Swaps in a minibinder against Shewanella FliT

The target was FliT from Shewanella, the flagellar biosynthesis chaperone for FliD.

Target sequence: MHHSQINTQNVVSTLDSLNEQMNEIIRQVTTLSIDNENIDFLVLKLQEFVGQRQLLLEALVADEQFVDRDYLQLQFSLTQACTEKANVFLLDRQALLHAGSNSQRHINVYKSIDANR

Starting minibinder: MAKKKLSKKAKRAELKRKRALAKEAIELLDASDGMSDKEQKKVGEKVIKLLVEIRGGLEKIGEKLLKAIVKLMSPDDEKDFLKDLVKEAIAAQ

Predicted complex (target, then binder):
């Protein structure tokens, strides 16, 4: 019982840290030039963080002893916001790449995670 | 695979369909007043399906979160929560 509650507090703390790191990555990829070589690494890092967040949220919702409805509502809102920001970035980047390059780069953040599930 | 761009006529038809789904969801929730808890839960489940269609899908974790959230709510809170989500979803279109 003590381990379950302590693990839940660690999960919440990790989720909050992941949300901050994901927001920073999104900020970086939206401010970098279209040809910046670091964008591919940032996208991979974002995919890693999204995967970690998804696993932790699945553990949280599966825990019948976790009943913090307000926190779950917060995480639902953050999931929707992350999807919207990723879609905006993808559309903006596709438009810029189409105008200046034949290189195909796309953000498959949630598609890659869904394939693993 | 490139996404196919919808014509203006197709976009308007899709929006009209989504608005009809939102109206159906709101009507179901309003009609649930006075139902038993079991019946209200079934209404909530149907509204969640309509919400997914209005948004064009949800991430798997988003749907799991939504189901976990409503499980922790009273019937009145669930109704208000789902109505707000449906209104937000159609407003985003």
């Amino acid at each position: 019982m003590h381990h379950s509650q302590i693990n839940t507090q660690n999960v919440v703390s990790t989720l909050d840290s992941l949300n901050e790191q994901m927001n920073e990555i999104i900020r970086q990829v939206t401010t970098l030039s279209i040809d910046n070589e670091n964008i591919d690494f940032l996208v991979l890092k974002l995919q890693e963080f999204v995967g970690q967040r998804q696993l932790l949220l699945e553990a949280l919702v599966a825990d019948e002893q976790f009943v913090d409805r307000d926190y779950l509502q917060l995480q639902f809102s953050l999931t929707q916001a992350c999807t919207e920001k990723a879609n905006v970035f993808l559309l903006d980047r596709q438009a810029l790449l189409h105008a200046g390059s034949n290189s195909q780069r796309h953000i498959n953040v949630y598609k890659s995670i869904d394939a693993n599930r | 695979m490139a996404k196919k761009k919808l014509s203006k006529k197709a976009k308007r038809a899709e929006l009209k369909r989504k608005r009809a789904l939102a109206k159906e969801a709101i009507e179901l929730l309003d009609a649930s007043d006075g139902m038993s808890d079991k019946e209200q839960k079934k209404v909530g489940e149907k509204v969640i399906k309509l919400l997914v269609e209005i948004r064009g899908g949800l991430e798997k974790i988003g749907e799991k979160l939504l189901k976990a959230i409503v499980k922790l709510m009273s019937p009145d809170d669930e109704k208000d929560f789902l109505k707000d989500l449906v209104k937000e979803a159609i407003a985003a279109q």

All structures and outcomes here were computed rather than measured, and real binding may differ.

Step 1. The swap I61->M, in the binder's third helix, gave lower predicted affinity than the reference, meaning the best design so far, here the starting one. Methionine lay against target L57 and E58, just as isoleucine had. Nearby, though, binder L65 lost target V61, and binder E59 lost its hydrogen bond to target T83. The flexible chain may have seated its neighbours less well than the branched one, and it was dropped.

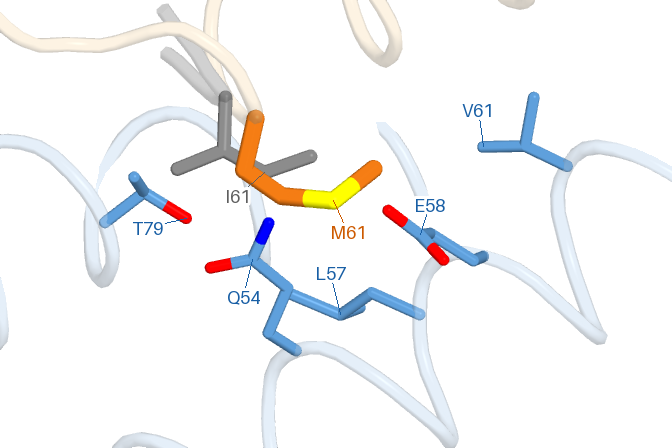
I61->M beside target Q54, L57, E58, V61 and T79, with the old side chain gray, the new one orange and target residues blue. Throughout, dashed lines are the polar contacts of just the one model drawn; the description keeps to bonds found in a majority of the models.

Step 2. I61->F + L72->K + F81->I + L85->V scored about level with the reference. The ring at binder 61 added target Q54 and T79 to its partners. Binder K72 gave up the leucine's packing on target V67 and R69, and hydrogen-bonded to the backbone of target V61, D63 and F66. In the fourth helix, the smaller side chains still reached target Q73 and F76. However, binder L65 lost target V61 and Q75, so gains and losses may have cancelled. The reference stayed.

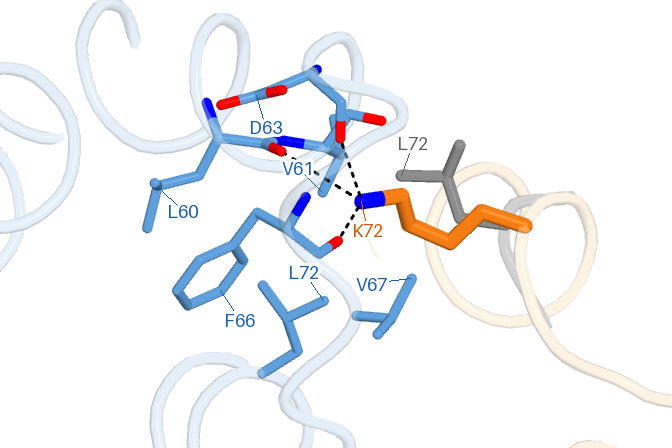
L72->K among target V61, D63, F66, V67 and L72, with the old binder laid onto the new pose.

Step 3. I61->R was predicted to be very damaging. The arginine left target L57 and E58 for V50 and Q54, the whole binder shifted, and its L65 lost target V61 and Q75. Although the target's E58 offered an opposite charge, no salt bridge formed. A long, charged side chain seemed a poor substitute for hydrophobic packing here, and we kept isoleucine.

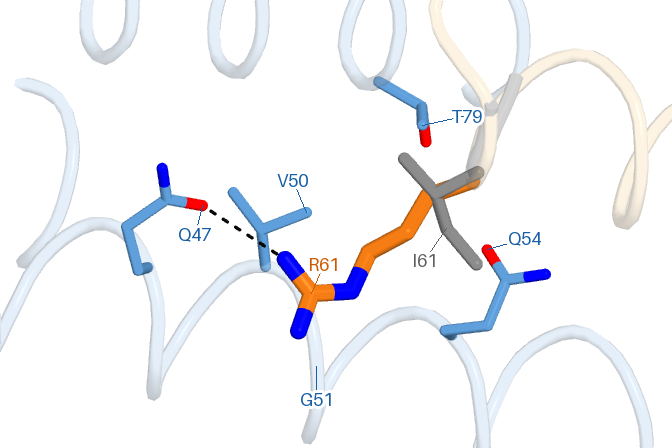
I61->R near target V50, G51 and Q54, with the old binder laid onto the new pose.

Step 4. L58->Q + L66->D + I69->Q + M73->Q was strongly disfavored by the calculation and discarded. The binder could no longer be placed reliably, so there were no new contacts to read. In the reference, binder L66 had rested on target F76, I69 on target L72 and Q73, and M73 on target R69, while L58 only grazed target Q80. Making all of them polar probably removed too much hydrophobic surface, though no single swap could be blamed.

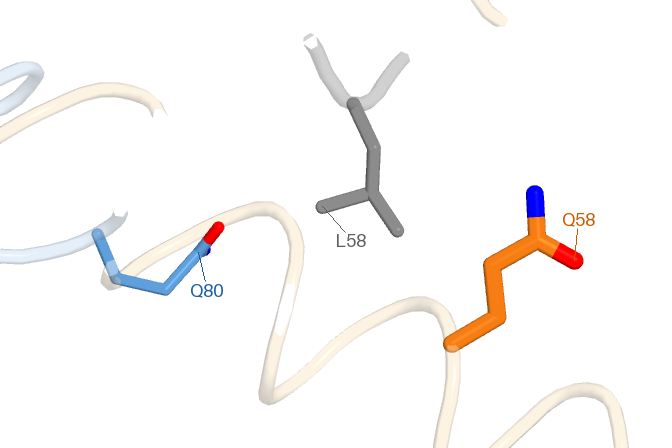
L58->Q beside target Q80, with the variant laid onto the earlier design's pose.

Step 5. L65->Q + L66->F + M73->L + L85->F scored far below the reference, again without a trustworthy pose, and was set aside. Binder L65 had nestled among target L57, V61, Q75 and F76, a largely hydrophobic site where an amide might be costly to bury. Binder L66 and L85 had both touched target F76, and rings in their place might have crowded it. These explanations could not be separated.

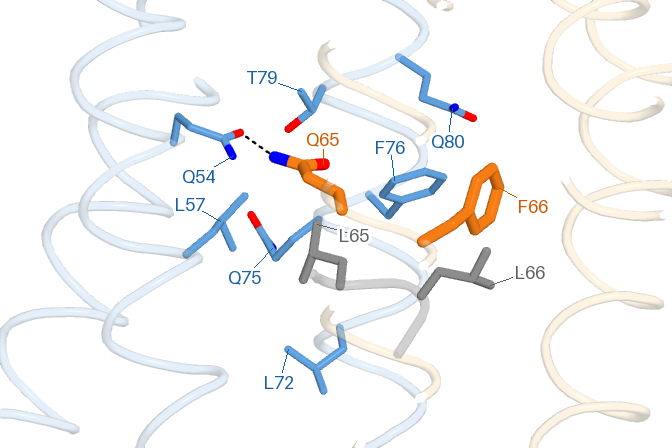
L65->Q and L66->F with target L57, L72, Q75, F76 and T79.

Step 6. E59->A, in the loop before the binder's third helix, was predicted to be tolerated, with no clear gain. Glutamate had packed against target T83 and hydrogen-bonded to it, whereas alanine merely brushed target N116. That bond was apparently worth little, perhaps because water could satisfy the same groups. The reference did not change.

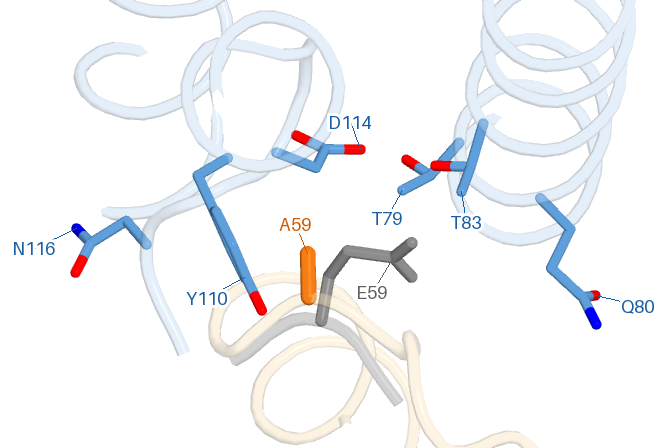
E59->A near target T79, Q80, T83 and N116.

Step 7. With E59->P, predicted affinity was higher. Proline gave up the hydrogen bond to target T83 and set its ring against target T79. Since alanine had brought no benefit, simply removing the charge was an unlikely explanation. More plausibly, proline added nonpolar contact while stiffening the loop. This design became the reference.

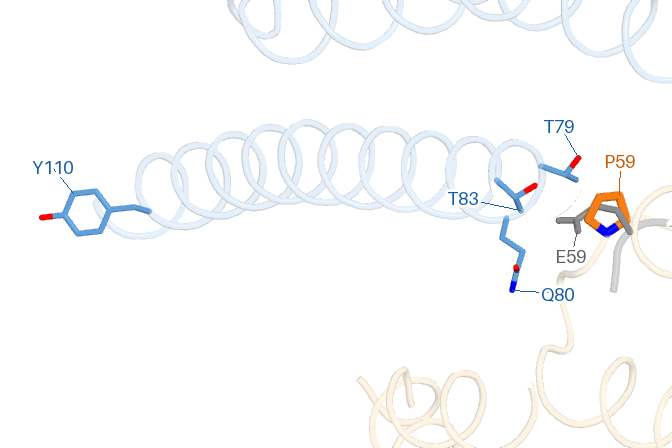
E59->P near target T79, Q80 and T83.

Step 8. L58->M + V70->I + K79->R + F81->Y was favored by the calculation. In the reference, binder L58 now lay on target F76, and the longer methionine kept that contact while extending to target Q80. Binder Y81 sat on target Q73 as phenylalanine had, and binder positions 70 and 79 had no lasting target contact before or after. Elsewhere, binder P59 gained target T83 and binder M73 gained target Q73. Fuller packing could explain the result, but the credit belonged to the group, which was carried forward whole into the new reference.

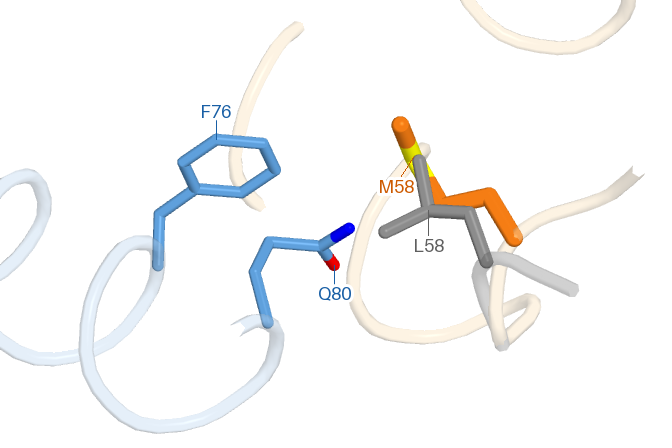
L58->M beside target F76 and Q80.

Step 9. R55->F + I61->A + L65->V + M73->L was expected to hurt, and was not kept. Binder position 55, in the second helix, only skimmed target Q80 either way. Binder A61 lost target E58 and picked up Q54, while binder V65 traded target V61 and Q75 for L72. Binder L73 let go of target Q73. The pose moved, and the salt bridge from binder D77 to target R69 broke. Smaller side chains along the third helix probably filled the surface less well.

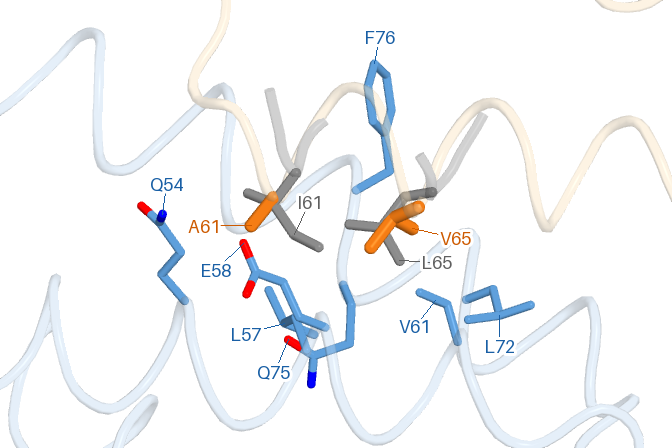
L65->V and I61->A with target Q54, L57, E58, V61, L72 and F76.

Step 10. Predicted affinity was much lower with G62->K + L66->M + L72->I + Y81->F. Binder G62 had scarcely met the target, and lysine there reached target F76 and hydrogen-bonded to Q80. Binder M66 and I72 kept the leucines' partners, while binder F81 almost left target Q73. Meanwhile, binder M58 lost target F76, and binder P59 lost target T79 and T83. A side chain at 62 may have displaced the loop, though that swap was not tested alone. The reference stood.

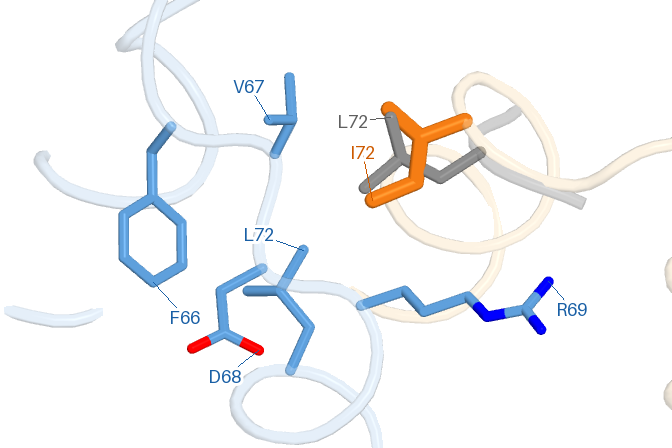
L72->I near target F66, V67, R69 and L72.

Step 11. G62->Y + L66->F + L72->F + L85->Y was predicted to be highly damaging and was discarded. Binder Y62 lay on target F76 and hydrogen-bonded to Q80, binder Y85 hydrogen-bonded to target Q73, and both phenylalanines kept the old contacts. Binder R55 even gained a salt bridge to target E84. Yet binder M58 came off target F76, and binder L65 lost target L57 and Q75. The added bulk seemed to disturb central packing more than the new polar bonds could repay.

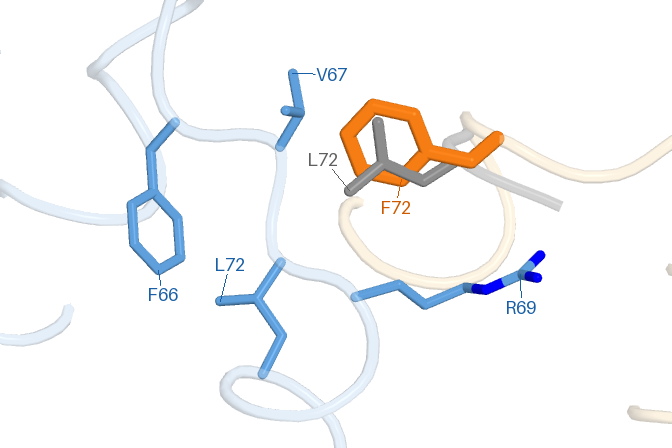
L72->F near target F66, V67, R69 and L72.

Step 12. The calculation strongly disfavored L65->I + L66->M + A68->D + Y81->L, so the reference remained. No dependable pose emerged. Binder A68 had faced target V61, and aspartate would have put a charge against that hydrophobic side chain. Isoleucine at binder 65 would also have moved the branch closer to the backbone, perhaps spoiling the fit between target L57 and F76. Either could have contributed, as could the other swaps.

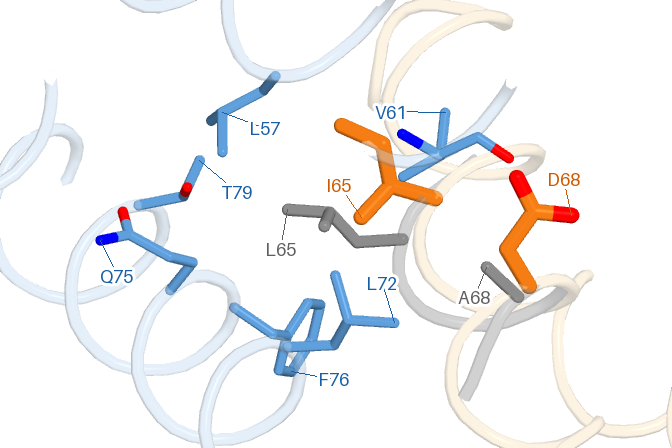
L65->I and A68->D with target L57, V61, Q75 and F76, the variant laid onto the earlier design's pose.

Step 13. R55->F + P59->D + I61->Y + D77->E was expected to hurt badly, and none of it was retained. Binder F55 settled onto target F76 and Q80, and binder E77 preserved the salt bridge to target R69. But binder D59 lost the proline's hold on target T79 and T83, binder Y61 exchanged target L57 for Q54, and the pose shifted. Giving up nonpolar packing around the start of the third helix was a plausible cause.

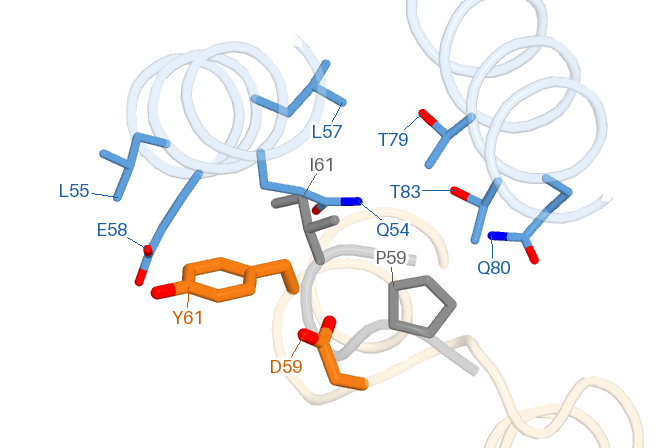
I61->Y and P59->D with target Q54, L57, E58, T79 and T83.

Step 14. A2->S left predicted affinity essentially unchanged. This position, in the binder's first helix, made no persistent contact with the target as either alanine or serine. The added hydroxyl had nothing to engage across the interface, and the reference stayed.

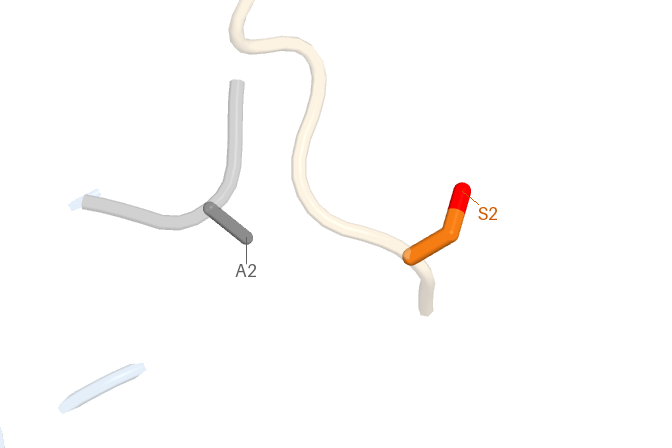
A2->S, with the old binder laid onto the new pose and no target residue close enough to draw.

Step 15. A68->I scored below the reference. Alanine had fitted against target V61, but the larger isoleucine made only glancing contact with target V61 and L72. One turn away, binder L65 lost target L57 and Q75. The branched side chain probably propped the helix away from the target, suggesting that size mattered here more than added hydrophobicity. We kept alanine.

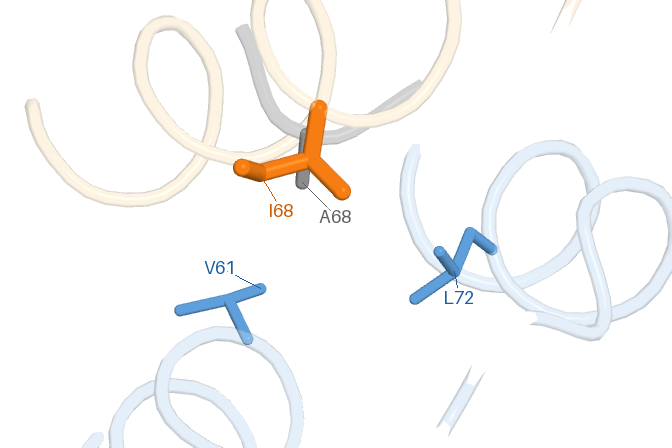
A68->I beside target V61 and L72.

Step 16. For R55->K + M58->F + L66->F + D77->L, predicted affinity was far lower. Binder K55 stayed at the fringe of target Q80. Both new rings met target F76, but binder F58 lacked the methionine's contact with target Q80, and binder P59 lost target T79. Leucine at binder 77 could not form the salt bridge to target R69. Crowding around F76 and the missing charge pair may both have mattered, and the set was dropped.

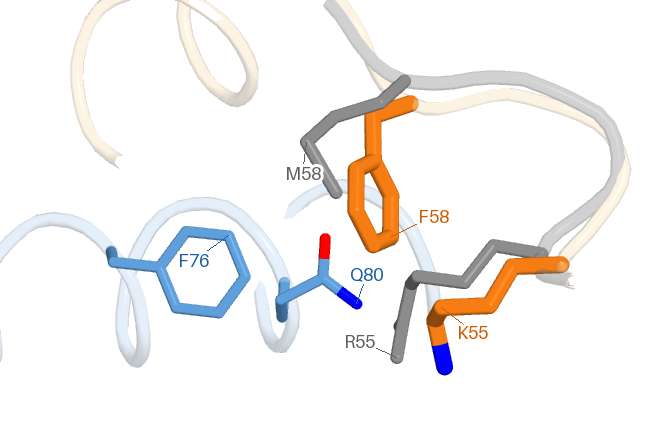
M58->F and R55->K near target F76 and Q80.

Step 17. D84->S, in the binder's fourth helix, was neither favored nor disfavored by the calculation. Neither side chain held a steady contact with the target. Binder L65 lost target Q75, evidently at little cost, which suggested that this contact was not decisive by itself. The swap was not adopted.

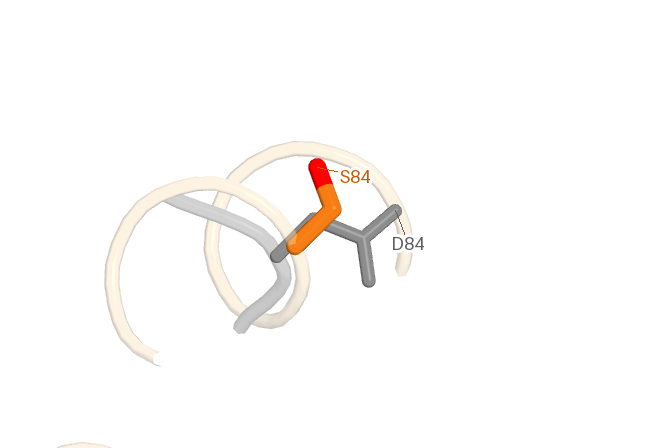
D84->S, with no target residue close enough to draw.

Step 18. V86->I scored about the same as the reference. Also in the binder's fourth helix, this position had no regular target partner with either side chain, so the extra carbon added nothing to the interface. Valine was retained.

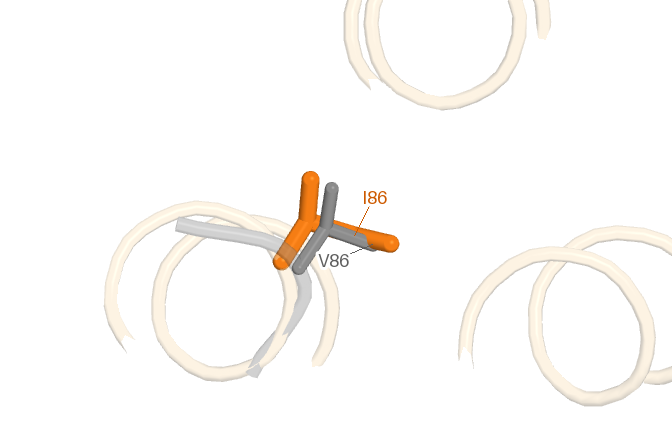
V86->I, with no target residue near enough to be shown.

The best design overall was the reference from step 8, carrying L58->M + E59->P + V70->I + K79->R + F81->Y. Its predicted affinity was much higher than that of the start, and its interface was modelled with confidence.

Final minibinder: MAKKKLSKKAKRAELKRKRALAKEAIELLDASDGMSDKEQKKVGEKVIKLLVEIRGGMPKIGEKLLKAIIKLMSPDDERDYLKDLVKEAIAAQ

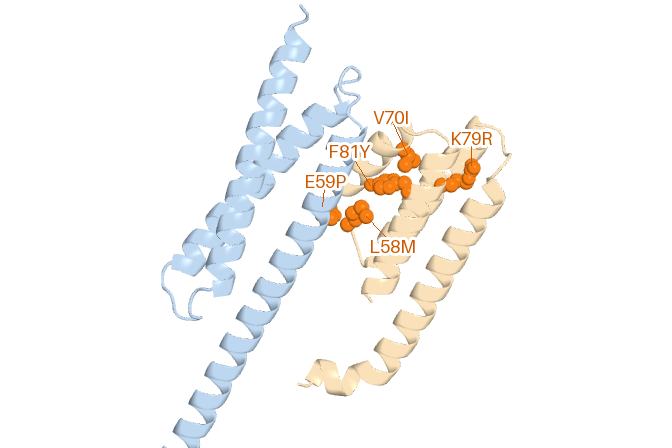
The final complex, with the target pale blue, the binder pale orange and the side chains that differ from the start as orange spheres.

What did this target want? The predictions favored closely fitted hydrophobic side chains along the binder's third helix: I61 on target L57 and E58, L65 among target L57, V61, Q75 and F76, a small A68 against target V61, and I69 on target L72 and Q73. Binder M58, L66 and L85 gathered around target F76. Every variant that replaced binder L65 or L66 scored lower, although always alongside other swaps.

At the edges, the predictions favored proline at binder 59, against target T79 and T83, the only gain traced to a single swap. The best design also had binder L72 on target V67 and R69, binder M73 and Y81 on target Q73, and salt bridges from binder K64 to target E58 and from binder D77 to target R69.

The calculation disfavored arginine or methionine at binder 61 and the bulk of isoleucine at 68. With less certainty, it disfavored filling the space at binder G62, crowding target F76 with rings, and making the hydrophobic face polar. New hydrogen bonds did not make up for lost packing, and single swaps away from the interface made little predicted difference.